The target is a collagenase NC10/endostatin domain-containing protein from Gnathostomata.

Target sequence: MNHVSDLLCLPVSQLHLVALNSPLKGDMRGIRGADFQCYQQARAMGLTATYRAFLSSHLQDLATIVRKADRTNMPVVNLRGEVLFDSWMSIFSGNGGTFNPSTPIYSFDGRNVMTDSAWPEKVVWHGSSAVGIRLTTNYCEAWRTADMAVTGQAALLQTGRLLGQHTHSCSNHYIVLCIENTYVGNTHQRRT

Starting minibinder: SVGDFDDDDLWLIEQFRKVSAGMSAAQRRAFGRWFVRNFLKERDGDDDDEDDAMVDAILKRLQ

The two are predicted to dock like this:
């Protein structure tokens, strides 16, 4: 694929989608706890970008967790730069977030969650409709409970649909993904 | 209200303590403003009027 940046010898802008280093139950201490784990694990690997959990929350649909300027103009890639989606918005186009399931998704510590035994279930929490709208009755009570009787929406990654629509008990240990993002406080006023 | 921390707040404050353990007082306060904005407030919080009061409450608790 030819990019204008290749002709200009500039790096191509991309958004990394990376898994937390361990599967989690639905009791993530809310979206703030999940986001902090994304931050902490990225920081432990020397990554300076801000990451947000790939989860719907009480106040925000999944489709909107990446800033508007970055939603259509750069690919979503794994930790090794391999393309998972043509853009952030392509995940929410109504096809269930279709991607090639042979392309690995890596944890922050570099393991392939699609094959590694640390994730015996290849299921990803998301709490969202197929178009990225929060399901406030199906997101483990805003990611605050692992009660077996409470449920969250999740996707089996081997189907190649990141927004697959399967209801699962919040007592299950599933993959949590983190997407590269820039919050307001992360805009740098670079002098150089 | 500011300073009334629930269990999820307390977990985050403990993470703040761990991450900031080697910082000077000035560094810790600056990091505290960033931490409050990025993690302690819910997503899409743009109002920063409470940030300093929240940082003060966190630092007081860590004493």
């Amino acid at each position: 694929m030819n990019h204008v940046s290749d002709l200009l010898c500039l790096p191509v802008s991309q958004l990394h989608l990376v898994a937390l280093n361990s599967p989690l139950k639905g009791d993530m201490r809310g979206i703030r706890g999940a986001d902090f784990q994304c931050y902490q694990q990225a920081r432990a690997m020397g990554l300076t970008a801000t990451y947000r959990a790939f989860l719907s929350s009480h106040l925000q649909d999944l489709a909107t967790i990446v800033r508007k300027a970055d939603r259509t103009n750069m690919p979503v890639v794994n930790l090794r730069g391999e393309v998972l989606f043509d853009s952030w918005m392509s995940i929410f186009s109504g096809n269930g977030g279709t991607f090639n399931p042979s392309t690995p998704i890596y944890s922050f510590d570099g393991r392939n969650v699609m094959t590694d035994s640390a994730w015996p279930e290849k299921v990803v929490w998301h709490g969202s409709s197929a178009v990225g709208i929060r399901l406030t009755t199906n997101y483990c009570e805003a990611w605050r409970t692992a009660d077996m009787a409470v449920t969250g929406q999740a996707a089996l990654l081997q189907t190649g649909r990141l927004l697959g629509q399967h209801t699962h008990s919040c007592s299950n240990h599933y993959i949590v993904l983190c997407i590269e993002n820039t919050y307001v406080g992360n805009t740098h006023q670079r002098r150089t | 209200s500011v300073g009334d921390f629930d269990d999820d707040d307390l977990w985050l404050i403990e993470q703040f303590r761990k991450v900031s353990a080697g910082m000077s007082a000035a560094q810790r306060r600056a990091f505290g403003r960033w931490f409050v904005r990025n993690f302690l407030k819910e997503r899409d919080g743009d109002d920063d009027d409470e940030d300093d009061a929240m940082v003060d409450a966190i630092l007081k608790r860590l004493q």

Every structure and outcome that follows is a computed prediction, with no experimental measurement behind it.

## Round 1: D9I and F35S

We begin with D9I and F35S, a pair predicted to destabilize the complex strongly. In the starting design, our first template, binder D9 on helix 1 forms a salt bridge with target R32, while binder F35 on helix 2 rests against target F36. The variant gives up both the charge and the ring, and cannot be placed reliably on the target. Either loss could be responsible.

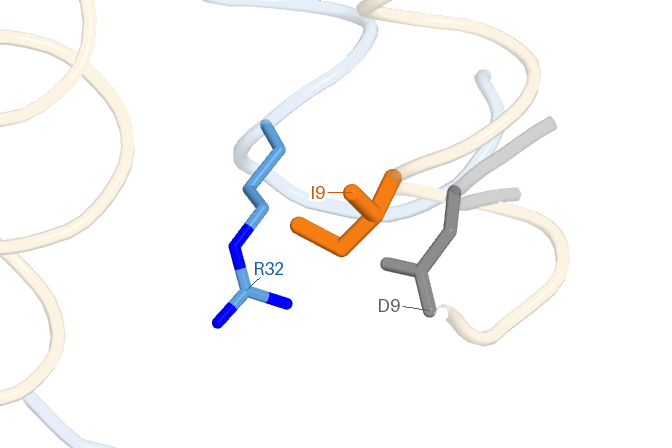
D9I beside target R32, with the old side chain gray, the new one orange and the target blue. Dashes in these pictures mark polar contacts in a single prediction; the text goes by what most predictions agree on, which may be fewer bonds.

## Round 2: F39D

For F39D, the prediction is a large destabilization. Binder F39 lies against target D35, F36 and Y39, whereas the variant's placement is uncertain. Aspartate probably costs us twice, removing a broad nonpolar surface and bringing negative charge near target D35.

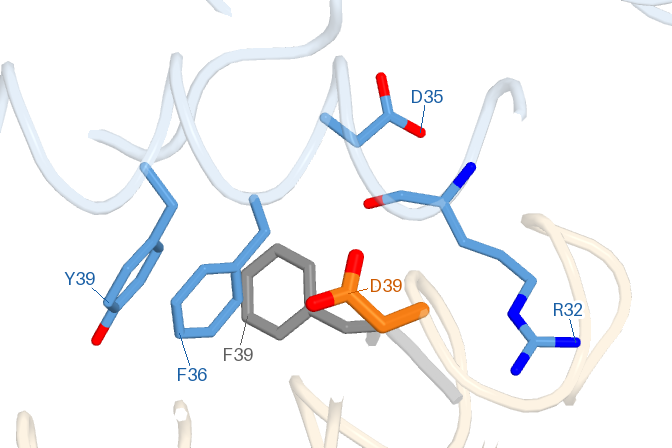
F39D with target R32, D35, F36 and Y39.

## Round 3: F39S

Serine at the same position, F39S, is predicted to destabilize the complex. Its contacts are uncertain too, but serine is neutral, which suggests that losing the ring hurts even without charge repulsion.

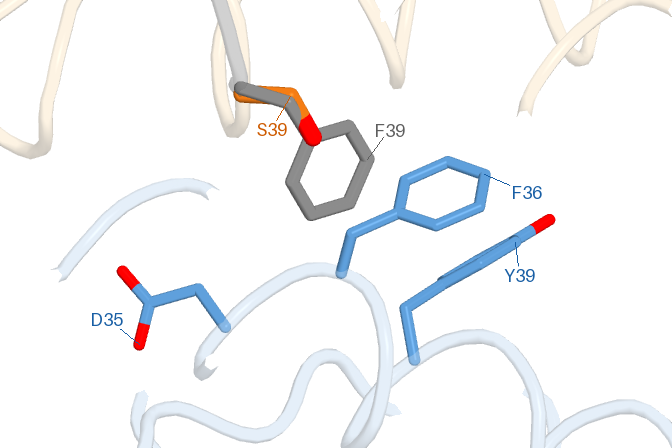
F39S near target D35, F36 and Y39.

## Round 4: F35M

Next comes F35M, which is predicted to make the complex less stable. We have no dependable picture of the new contacts. Methionine is still hydrophobic, so target F36 may prefer a flat aromatic partner here to a flexible chain.

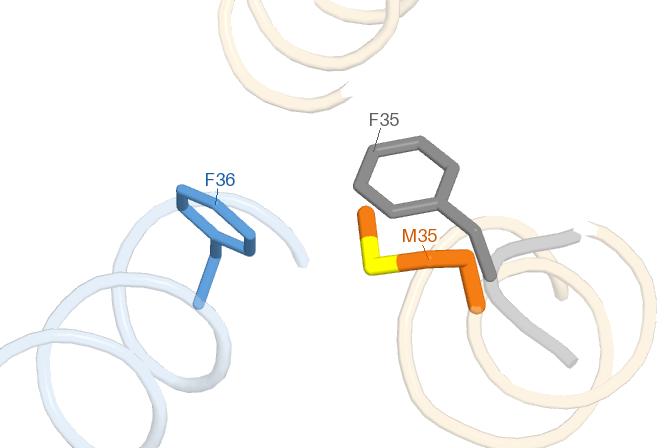
F35M next to target F36.

## Round 5: D44G

D44G, in the binder loop after helix 2, is predicted to stabilize the complex greatly. The aspartate hydrogen-bonds to target Q60, which glycine only grazes, so the contacts do not explain the gain. Perhaps glycine's backbone freedom lets the loop settle more comfortably. This variant becomes the template.

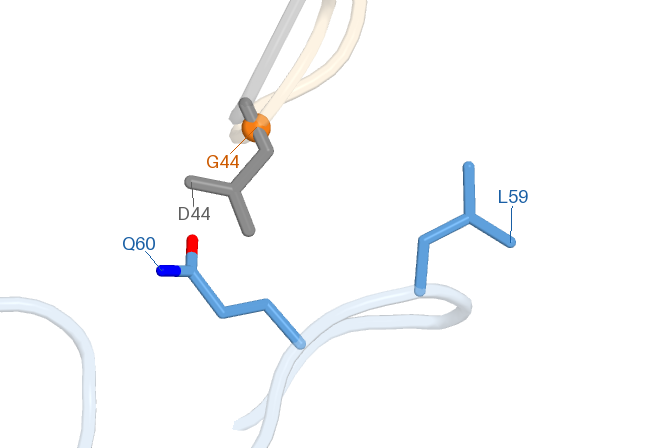
D44G with target L59 and Q60.

## Round 6: R43D

One residue earlier, R43D brings a severe predicted loss of stability. Binder R43 forms a salt bridge with target D35, hydrogen-bonds to the backbone of target A53 and L55, and leans on target I31 and Q60. These interactions seem to outweigh its closeness to the positive target R52. The variant has no reliable placement, but aspartate cannot donate those hydrogen bonds and would likely repel target D35.

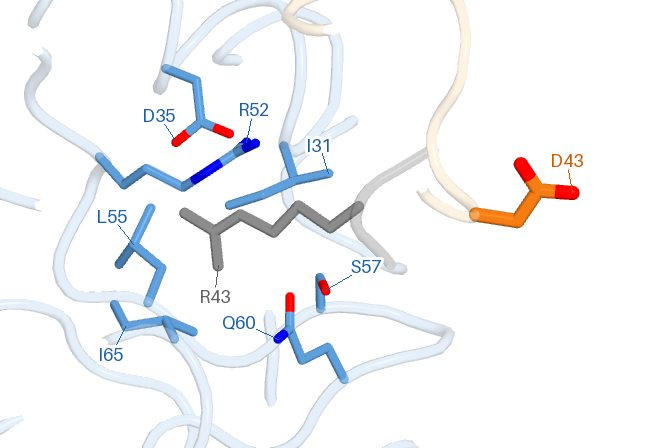
R43D laid onto the template's pose, with target residues including I31, D35, R52, L55 and Q60.

## Round 7: D8P

Back in helix 1, D8P is predicted to destabilize the complex sharply. Binder D8 pairs with the opposite charge of target R144, and where the proline variant sits is unclear. Proline cannot make that salt bridge and may also distort the helix.

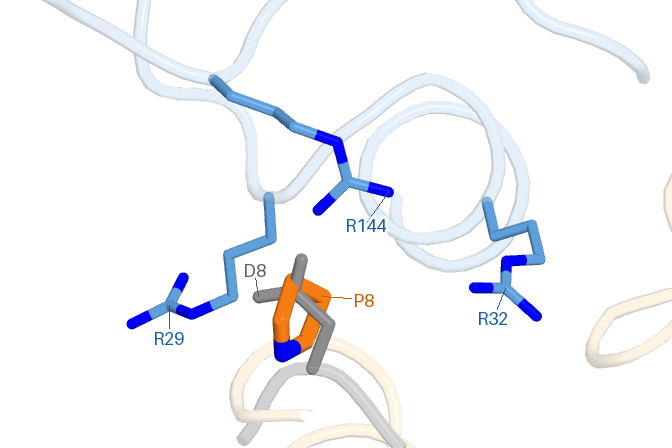
D8P near target R29, R32 and R144.

## Round 8: Q15H and V19L

Together, Q15H and V19L leave predicted stability essentially unchanged. On binder helix 1, histidine touches target F36 as glutamine does, and leucine keeps valine's contact with target R43 while also reaching F36. Meanwhile, binder E42 loses contact with target L59, so gains and losses may cancel. We carry neither substitution forward from this round.

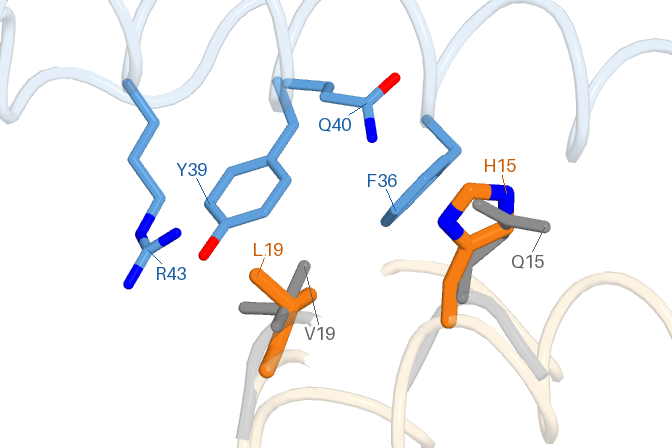
Q15H and V19L with target F36, Y39, Q40 and R43.

## Round 9: V19L and F35Y

Now V19L comes with F35Y, and the combination is predicted to stabilize the complex. Leucine again spans target F36 and R43, while tyrosine keeps an aromatic ring against target F36. Elsewhere, binder R43 gains contact with target I65. Fuller packing around target F36 is a plausible reason, although neither substitution is tested alone. Both enter the template.

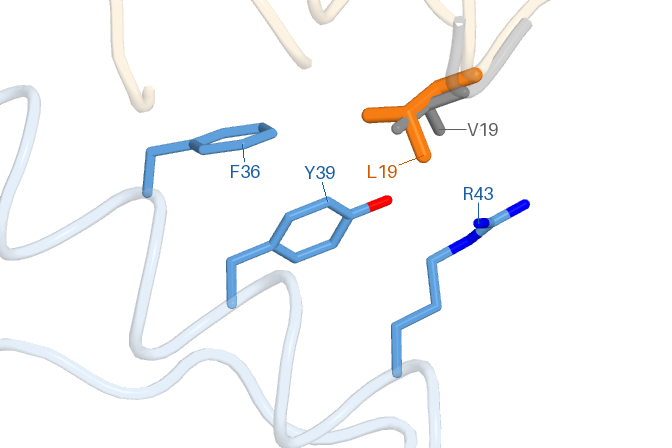
V19L beside target F36, Y39 and R43.

## Round 10: L19Y and N38D

Combining L19Y with N38D is predicted to destabilize the complex heavily. In the template, binder L19 meets target F36 and R43, and binder N38 on helix 2 hydrogen-bonds to target R52. The variant's arrangement is unresolved. Tyrosine may be too bulky, or aspartate may upset the hydrogen bonding despite its complementary charge.

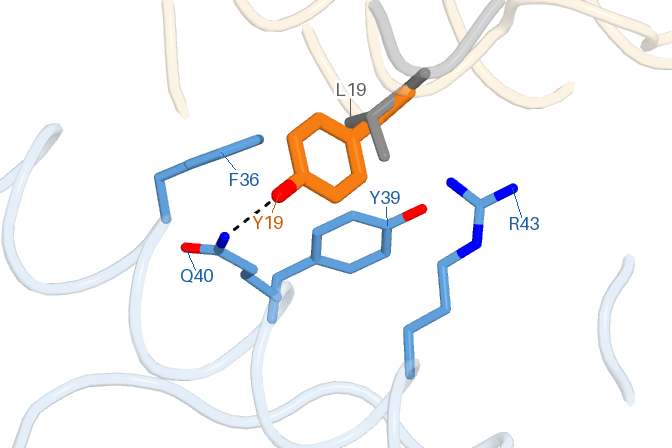
L19Y with target F36, Y39, Q40 and R43.

## Round 11: L40I

With L40I on helix 2, the complex is predicted to become more stable. Both residues make a backbone hydrogen bond to target R32, and the new contact appears nearby, between binder E42 and target I31. Isoleucine branches closer to the backbone, so it may act indirectly by adjusting the following loop. The template takes on L40I.

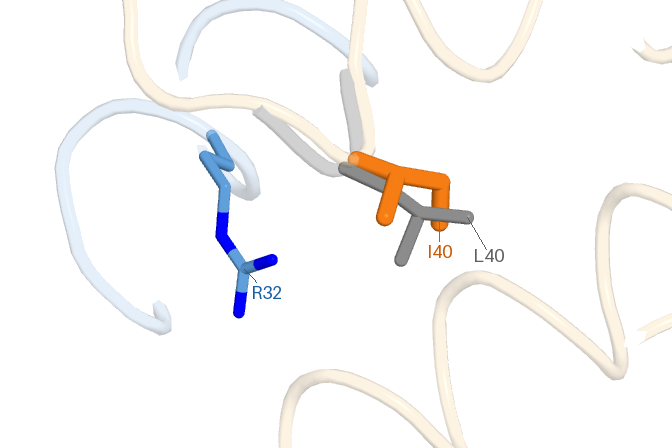
L40I next to target R32.

## Round 12: W11Q and G44L

W11Q and G44L together give a large predicted destabilization. Binder W11 on helix 1 lies against target R29 and F36, while binder G44 just brushes target L59 and Q60. The new contacts cannot be assigned with confidence. Glutamine lacks tryptophan's broad face and leucine may restrict the loop, but we cannot separate those effects.

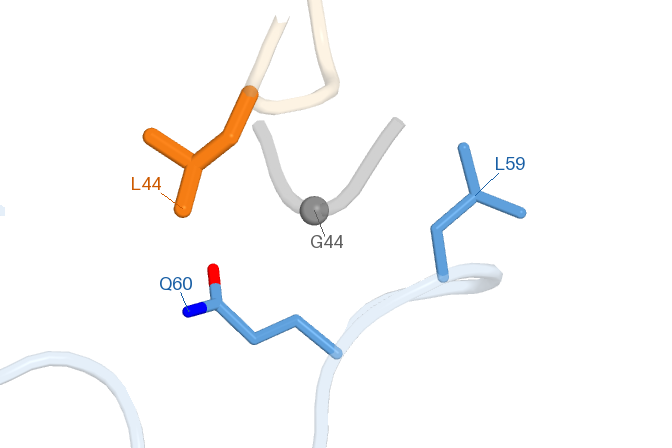
G44L laid onto the template's pose, near target L59 and Q60.

## Round 13: W11F and L12W

The neighbouring substitutions W11F and L12W are predicted to destabilize the complex strongly. Binder F11 keeps target R29 but loses F36, while binder W12 adds target R29 and G33 to leucine's contacts with R32 and F36.

New polar contacts also appear, including a salt bridge from binder D8 to target R32 and a hydrogen bond from binder W34 to target T50. However, binder Q15 and Y35 come away from target F36, and binder L19 from target R43. The additions apparently cannot make up for this disrupted packing.

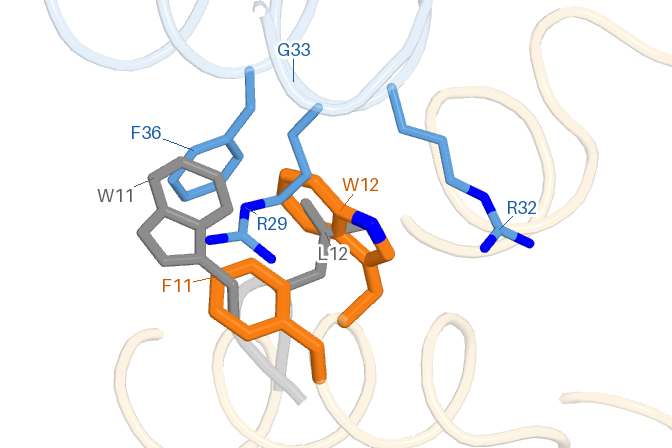
W11F and L12W with target R29, R32, G33 and F36.

## Round 14: F39H

F39H produces a steep drop in predicted stability. Histidine still touches target F36 and Y39, but no longer D35. Binder N38 also loses a hydrogen bond to target R52, and binder R43 loses target I65. Alongside aspartate and serine, this suggests that the site needs phenylalanine's size and nonpolar character.

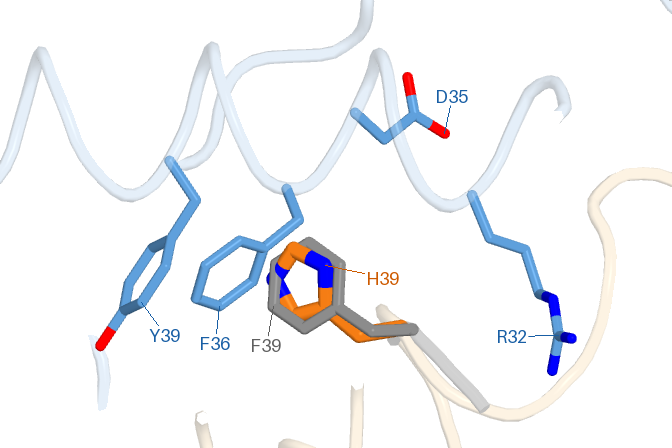
F39H among target R32, D35, F36 and Y39.

## Round 15: E42W and R43L

In the binder loop, E42W with R43L is predicted to destabilize the complex greatly. Tryptophan keeps glutamate's contact with target I31, trades target L59 for R32 and hydrogen-bonds to target D35. Leucine touches only target L59, and the binder shifts on the target. Losing arginine's salt bridge and hydrogen bonds is a likely cause, consistent with R43D, though E42W may contribute.

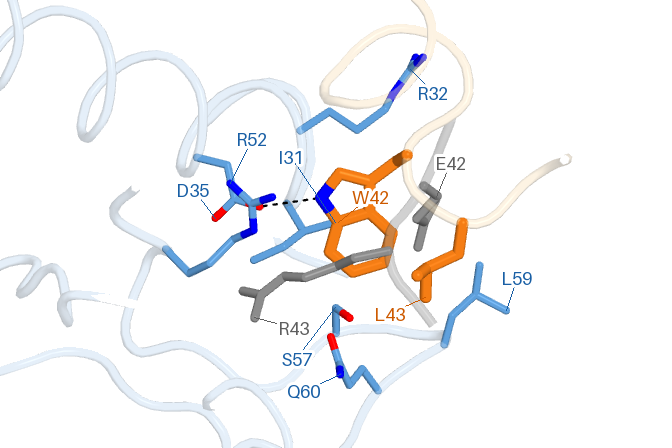
E42W and R43L with target residues including I31, R32, D35, L59 and Q60.

## Round 16: L12N

For L12N, we see a large predicted destabilization. Binder L12 nestles against target R32 and F36, whereas asparagine only skims R32. Binder L19 also loses target R43. A polar amide seems a poor substitute for leucine's hydrophobic surface.

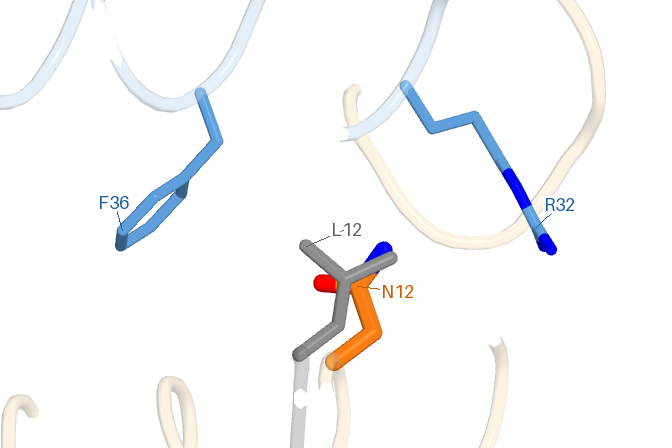
L12N beside target R32 and F36.

## What this target wants

The best design in the series carries V19L, F35Y, L40I and D44G, and is predicted to form a much more stable complex than the starting design, with a confidently modelled interface.

Final sequence: SVGDFDDDDLWLIEQFRKLSAGMSAAQRRAFGRWYVRNFIKERGGDDDDEDDAMVDAILKRLQ

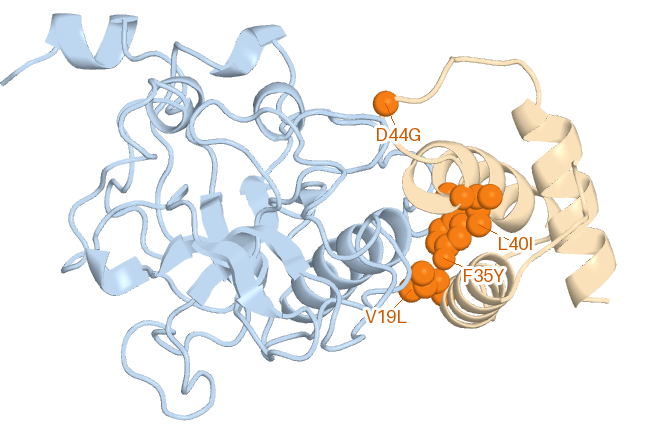
The final complex, with the target pale blue, the binder pale orange and the side chains that differ from the start as orange spheres.

The predictions favor hydrophobic and aromatic cover for the target helix bearing F36 and Y39. Binder W11, L12, Q15, L19, Y35 and F39 surround target F36, while binder W34 and F39 meet target Y39. Among the binder residues tried, the preferences are leucine at 12, phenylalanine at 39 and an aromatic ring at 35, best as tyrosine paired with leucine at 19.

Around that patch, they favor matched polar partners, especially binder R43 reaching target D35 and the nearby backbone. Acidic binder D8 and D9 face target R144 and R32, and binder N38 hydrogen-bonds to target R52. Isoleucine at binder position 40 and glycine at 44 are also favored, possibly for how they shape the loop.

In the binder, the predictions argue against small or polar residues at 39, asparagine at 12, proline at 8, replacing R43, and bulky substitutions that add contacts at the expense of the packing around target F36.